Minibinder mutants against a bacterial YhcG N-terminal domain-containing protein

Target sequence: MEIAHISQEYIQAVKDIKSAILKSRYAAAKQANKELLKLYYSVGGYVSAHSRDGYWGSNAIESIAKGLQQELPGLRGFSARNIKNMRMFYEQWSP

Starting binder sequence: MSEERKERIFERFDEIGNRKAEEERERKAEENGVSGLGELTDFEYINAAIDAMEEVLEEMEAE

The predicted pose of the binder on its target:
């Protein structure tokens, strides 16, 4: 009985601290997600300005994707397809 | 695009992005044991976020 009471008391403390840790982790993750969406949008804007109103050649986005893959190994998210998606998102998000 | 729609898009991105990051943490934990306990590299976070935006874009097109 006393052992069960002590065990139950510590179980509740662990549960309370776990809840606080996860709450803090969610808040931090939300801020990181804001910065990631800003990155996505900014890349889209840069590509939009240069590919729509600039003088980029017909294969520029493909070349950039290859260059990023060479410079930043493991960063698979900047394929030509994904960069075009970032451009599209920027253009819809903007007025 | 209205501010209300922008807020919904971020909420969807936040939800989907957190799910994809957690799925990747679980995959790493299974492959690497202890070293995969919820830790992603910066590039892995960015990759997960870009994957999440693909789903967000599909939802936007369906609207």

All structures and effects described here come from computation, and none has been measured in an experiment.

1. Replacing I with A at position 50 ranks far lower than the starting design, which serves as the template until a mutant outranks it. I50, in the binder's second helix, rests against target Y40, G77, F78, N82 and M86. Alanine only grazes Y40, G77 and N82, and binder M53 also loses its contact with target L37. A methyl group is probably too small to fill this partly hydrophobic site.

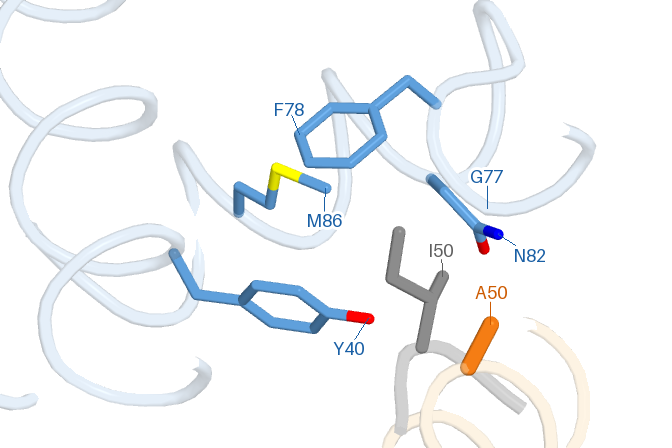
I to A at position 50 beside target Y40, G77, F78, N82 and M86, with the old side chain gray, the new one orange and target residues blue, as in all close-ups. Here and below, any dashes link polar atoms that lie close in one sampled model; the text follows the consensus of the predictions, so the two can differ.

2. K to N at position 6 is predicted to be strongly deleterious. In the template, K6 of the first helix lies against target W93, whereas the mutant has no reliably modelled binding mode. Lysine offers an indole ring both a long aliphatic stem and a positive charge, and the short, neutral asparagine may fail for lack of either.

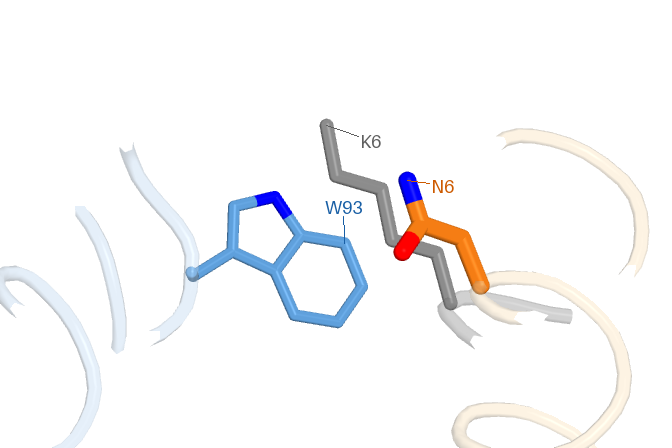
K to N at position 6 near target W93, with the mutant superposed on the template's pose.

3. A double mutant, F to Y at position 10 and D to F at position 14, ranks far below the template. Binder F10 contacts K30, N33, K34 and L37 on a target helix, and tyrosine retains only L37. The new F14 takes over K30, N33 and K34, but cannot make the hydrogen bond that D14 forms with N33. At the far end of the second helix, binder L57 loses target M88 and binder M60 loses target F89. This mutant cannot show how the cost divides between the replacements.

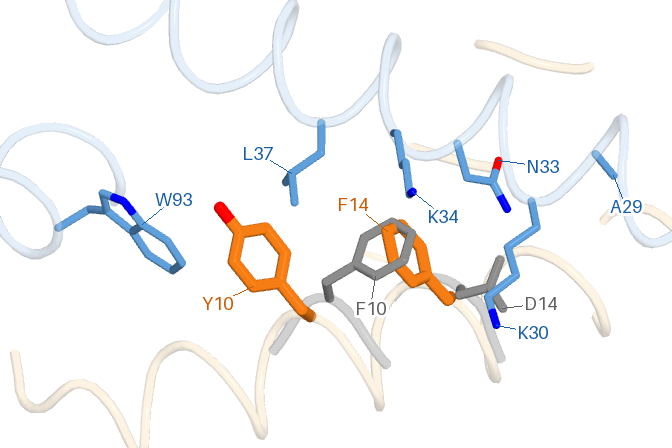
F to Y at position 10 and D to F at position 14, with target K30, N33, K34, L37 and W93.

4. With F to L at position 10, the design ranks lower. Leucine gives up the contacts with target K30, N33, K34 and L37 and sits against W93 instead, while binder M60 loses target F89. Hydrophobicity alone seems insufficient here. The flat, nonpolar phenyl ring probably has the reach and shape to cover L37 and the stems of the neighbouring lysines.

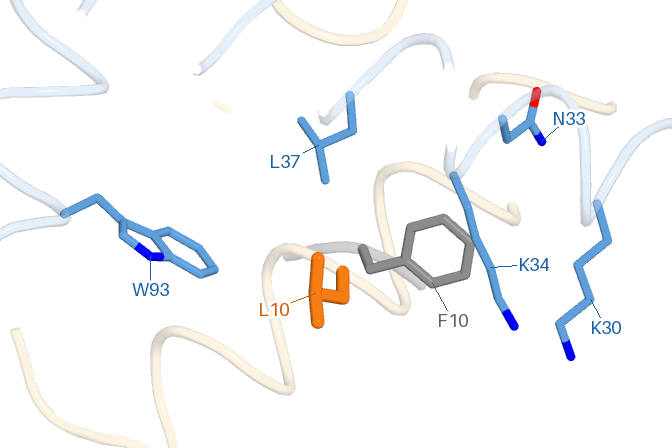
F to L at position 10, with target K30, N33, K34, L37 and W93.

5. K to R at position 6 together with D to E at position 51 is predicted to be deleterious, although both replacements conserve charge. R6 hydrogen-bonds to the backbone of target W93 in place of lysine's packing against that residue. Neither acid at position 51 has a persistent target contact in this comparison, and binder M60 again loses target F89. The changed contact with W93 is a plausible cause, but it is not isolated.

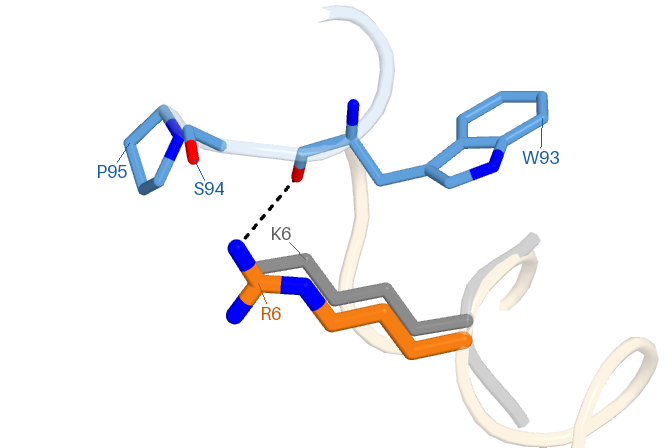
K to R at position 6, with target W93, S94 and P95.

6. The mutant carrying Y to M at position 45 and L to P at position 57 ranks much lower, and its placement on the target is uncertain. In the template, Y45 only brushes target L36, while L57 lies against N85, M88 and F89. Proline lacks a backbone amide hydrogen and tends to break helices, so it could both distort the second helix and remove leucine's packing. That makes it the likelier culprit, though neither replacement is tested alone.

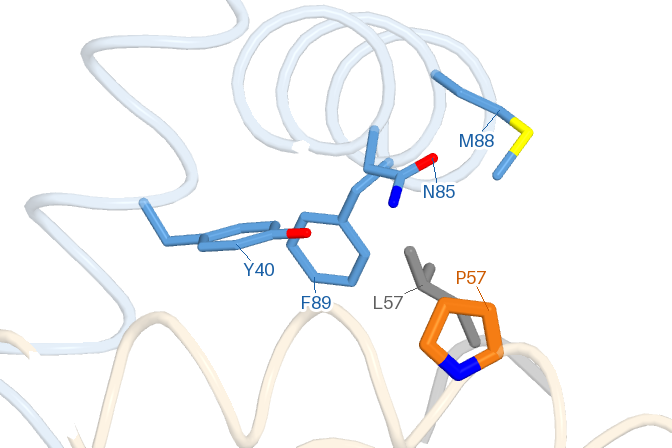
L to P at position 57 near target Y40, N85, M88 and F89, with the mutant superposed on the template's pose.

7. Combining N to Q at position 47 with D to W at position 51 is predicted to be highly deleterious. No dependable complex emerges. Binder N47 normally hydrogen-bonds to the backbone of G74, R76 and G77 in a target loop and also rests against R76, while D51 has no lasting contact. Backbone hydrogen bonds demand precise geometry, which glutamine's extra methylene could spoil. The bulky tryptophan one turn away could also be responsible.

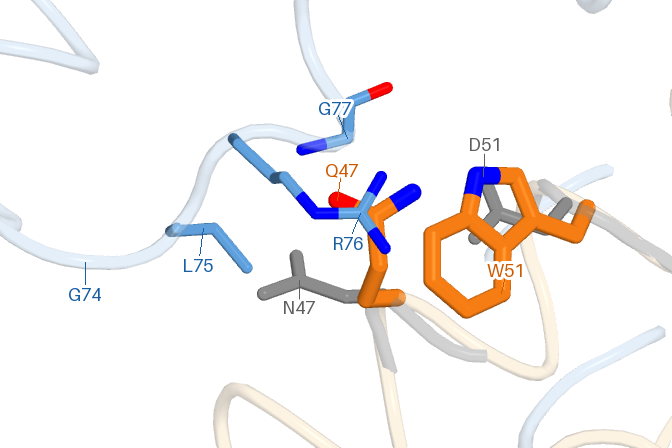
N to Q at position 47 and D to W at position 51 near target G74, L75, R76 and G77, with the mutant superposed on the template's pose.

8. K to Y at position 6 plus I to R at position 50 ranks far lower, again without a trustworthy pose. Tyrosine removes the lysine that lies on target W93. Arginine puts a long, charged side chain where isoleucine fits among target Y40, F78 and M86, and burying a charge there is probably costly. Both positions have already proved sensitive on their own, so either replacement might suffice.

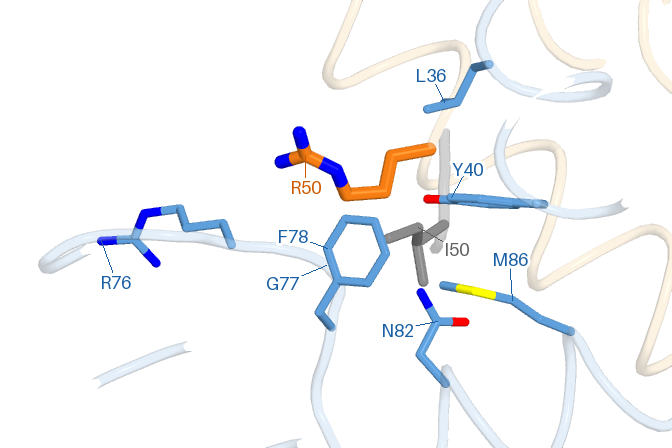
I to R at position 50, with target L36, Y40, R76, G77, F78, N82 and M86.

9. A strongly deleterious effect is predicted for E to F at position 54. E54 of the second helix forms a salt bridge with target R81, and the mutant cannot be placed with confidence. A large hydrophobic ring may be hard to accommodate beside the polar target residues R81, N82 and N85. The result does not by itself show that the salt bridge is needed.

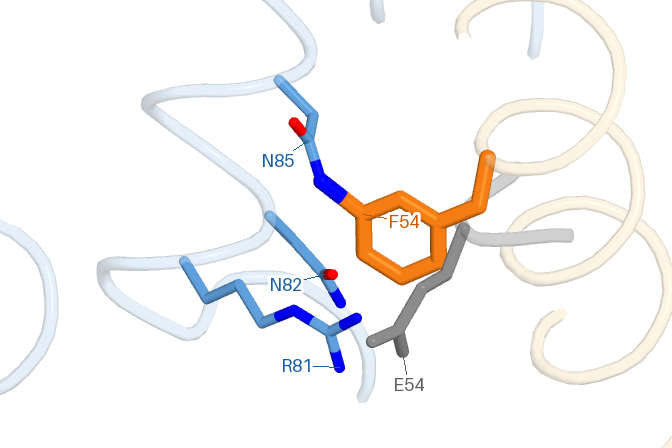
E to F at position 54, with target R81, N82 and N85.

10. I to M at position 46 with M to F at position 53 ranks higher, and this mutant becomes the template. M46 keeps isoleucine's contacts with target L36 and L75. F53 keeps methionine's contacts with target L37, Y40 and F89 and extends to N85 and M86. Nearby, binder F13 gains target L36 and Y40, and binder D14 gains K30. In exchange, binder F43 loses target P73, and binder N47 loses its hydrogen bond to G77. Fuller packing of the ring against a hydrophobic, aromatic patch is a reasonable explanation, but the gain belongs to the pair.

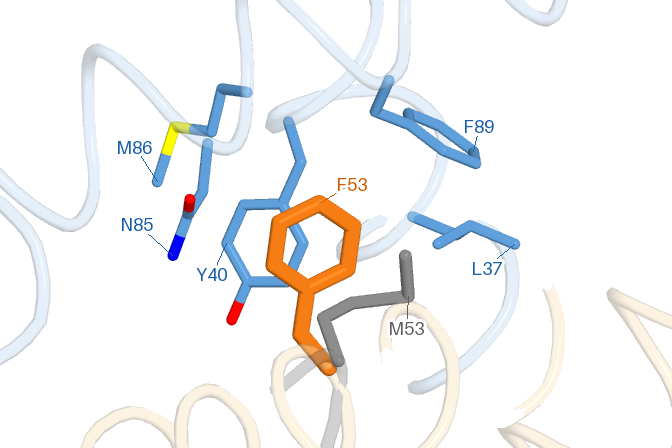
M to F at position 53, with target L37, Y40, N85, M86 and F89.

11. On the new template, E to R at position 11 and D to V at position 51 together rank far lower and leave the binding mode unresolved. In this template D51 forms a salt bridge with target R76, which valine cannot make. E11 has only a glancing contact with target K30, but arginine would bring a like charge near that lysine. Both replacements remove an acid facing a basic target residue, so poorer charge complementarity may contribute at either site.

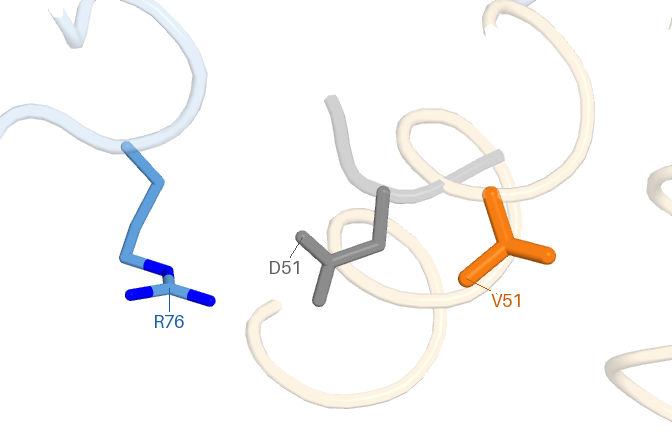
D to V at position 51, with target R76.

12. F to Y at position 10, this time alone, is predicted to be strongly deleterious. F10 contacts target K34 and L37 in the current template, and tyrosine holds only L37. The added hydroxyl may be difficult to fit or to satisfy with a hydrogen bond. This replacement could therefore account for much of the loss in mutant 3, leaving the effect of F14 there unknown.

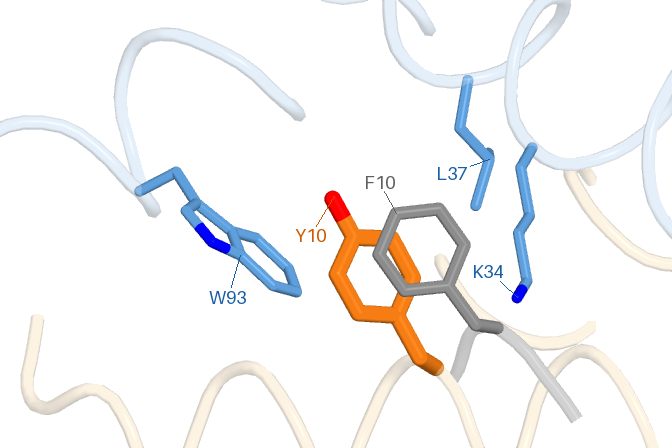
F to Y at position 10, with target K34, L37 and W93.

13. The mutant with K to E at position 6 ranks far below the template and has no credible pose. Glutamate is shorter than the lysine that lies along target W93, and its negative charge is a poor partner for the face of an aromatic ring. Together with the asparagine, arginine and tyrosine mutants, this suggests a preference for lysine's particular combination of length, slim shape and positive charge.

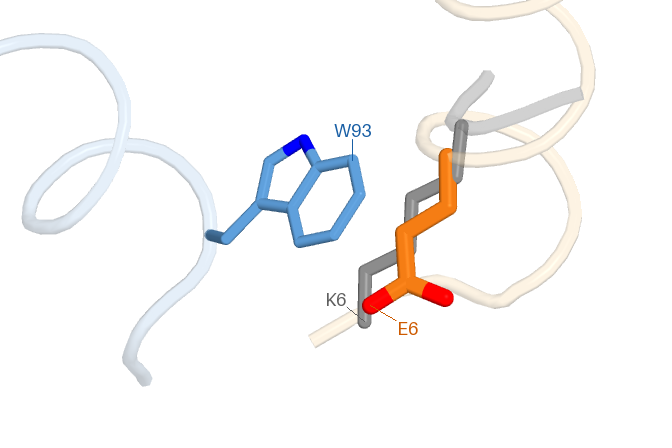
K to E at position 6, with target W93.

14. For E to P at position 11, the predicted effect is highly deleterious. Only a marginal contact with target K30 disappears at the site itself, but the binder shifts on the target. Binder F13 leaves target L36 and Y40, and binder N18 loses its hydrogen bond to target N33. Binder N18, R25 and Y45 now meet target Y26, R25 and A28, respectively. Proline probably disturbs the first helix, which would explain how a peripheral position can affect central contacts.

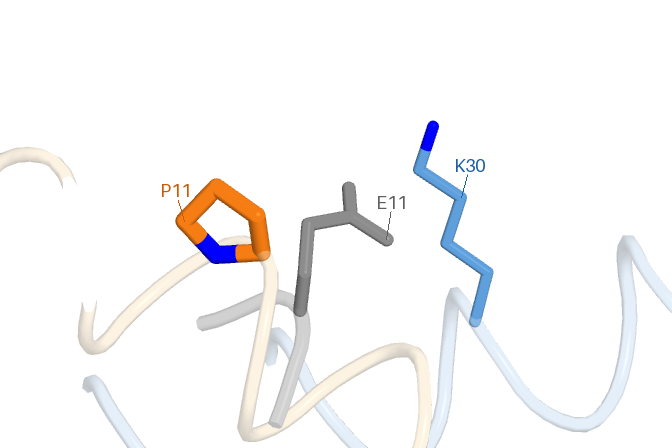
E to P at position 11, with target K30.

15. A to M at position 49 is predicted to be beneficial and is carried forward in the template. Alanine, in the second helix, only skims target L36 and Y40, whereas methionine settles against N33 and L36. Its long, flexible side chain seems to fill space that the methyl group leaves open. As this is a single replacement, the gain can be assigned to it.

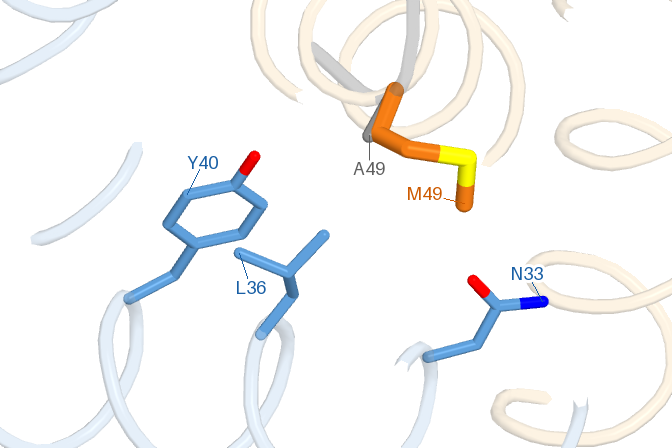
A to M at position 49, with target N33, L36 and Y40.

16. E to A at position 54 ranks about level with the template, which is retained. The salt bridge to target R81 is gone, and alanine makes no stable contact in its place. The bridge thus appears dispensable, at least in this template. The large loss in mutant 9 more likely reflects the added phenyl ring than the missing charge.

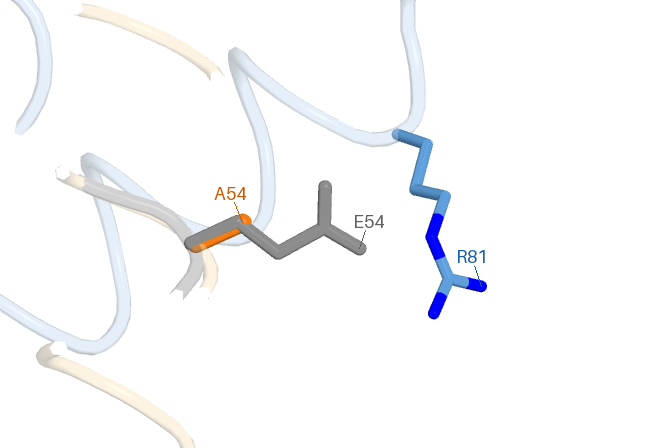
E to A at position 54, with target R81.

17. E to L at position 61 is predicted to be neutral and is not kept. Near the binder's C terminus, glutamate hardly reaches target M88, while leucine contacts both M88 and Q92. The extra packing brings no evident benefit, perhaps because it lies at the edge of the interface.

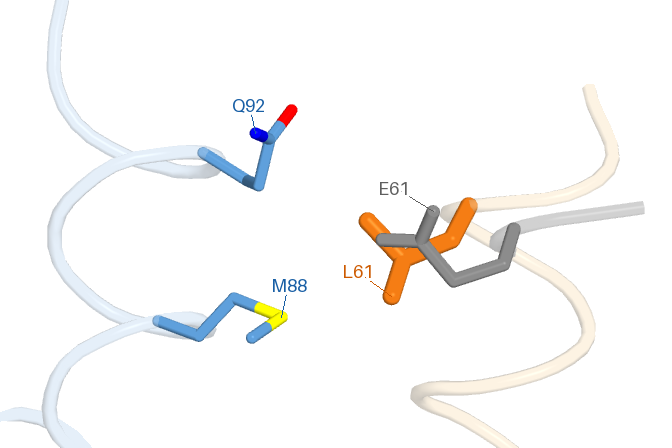
E to L at position 61, with target M88 and Q92.

18. I to F at position 9 with D to N at position 14 ranks about the same, so the template stays. F9 keeps isoleucine's contact with target W93 and adds L37 and F89. N14 preserves both the packing against target K30 and the hydrogen bond to N33, suggesting that an amide can stand in for the acid. Binder K6 gains a hydrogen bond to the backbone of target W93, but binder F13 loses target L36. The replacements may each be neutral, or their effects may cancel.

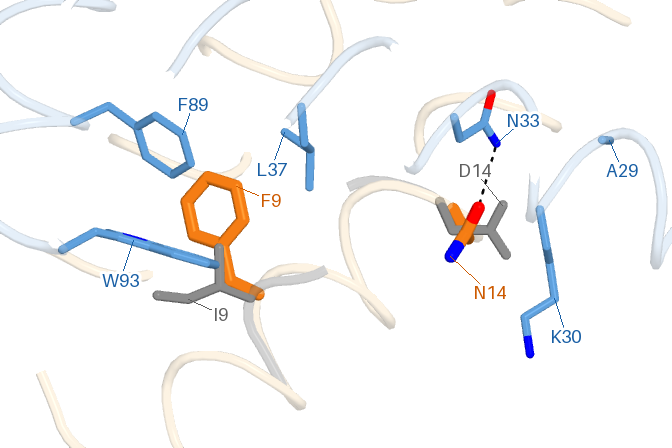
D to N at position 14 and I to F at position 9, with target K30, N33, L37, F89 and W93.

The best design is mutant 15, which carries I to M at position 46, A to M at position 49 and M to F at position 53. It ranks far higher than the starting design, and its interface is predicted with confidence.

Final binder sequence: MSEERKERIFERFDEIGNRKAEEERERKAEENGVSGLGELTDFEYMNAMIDAFEEVLEEMEAE

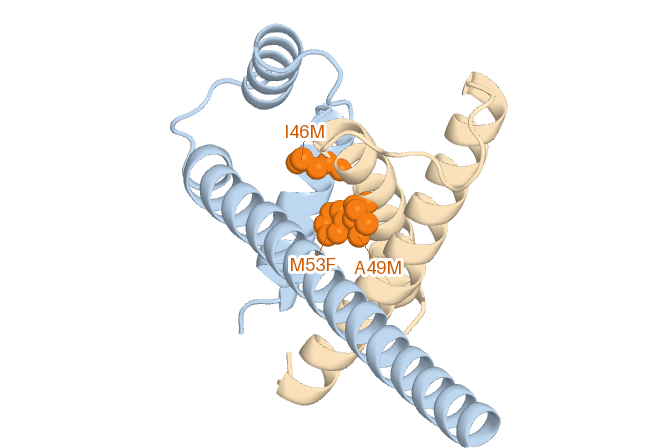
The whole final complex, with the target pale blue, the binder pale orange and the side chains that differ from the start shown as orange spheres.

For this target, the predictions favor a well-filled hydrophobic surface on the binder's second helix, facing target L36, L37, Y40, L75, M86 and F89. That means methionine over alanine at binder position 49, isoleucine over alanine at 50, and methionine at 46 paired with phenylalanine at 53. On the first helix, they favor phenylalanine at 10 against target K34 and L37, and lysine at 6 against target W93. Binder F13, F43 and L57 add further packing, although none is varied alone.

Polar contacts border this core in the final model. Binder D14, N18 and Y45 hydrogen-bond to target N33, binder N47 engages the loop backbone at target G74 and R76, and binder D51 pairs with target R76. Their individual contributions are untested, but N47 and D51 are sensible to retain, since every mutant that alters them ranks lower. There is more latitude for alanine at 54, leucine at 61, and phenylalanine at 9 combined with asparagine at 14, none of which brings a predicted gain.

The predictions argue against proline within the helices, asparagine or glutamate at 6, tyrosine or leucine at 10, alanine and probably arginine at 50, and phenylalanine at 54.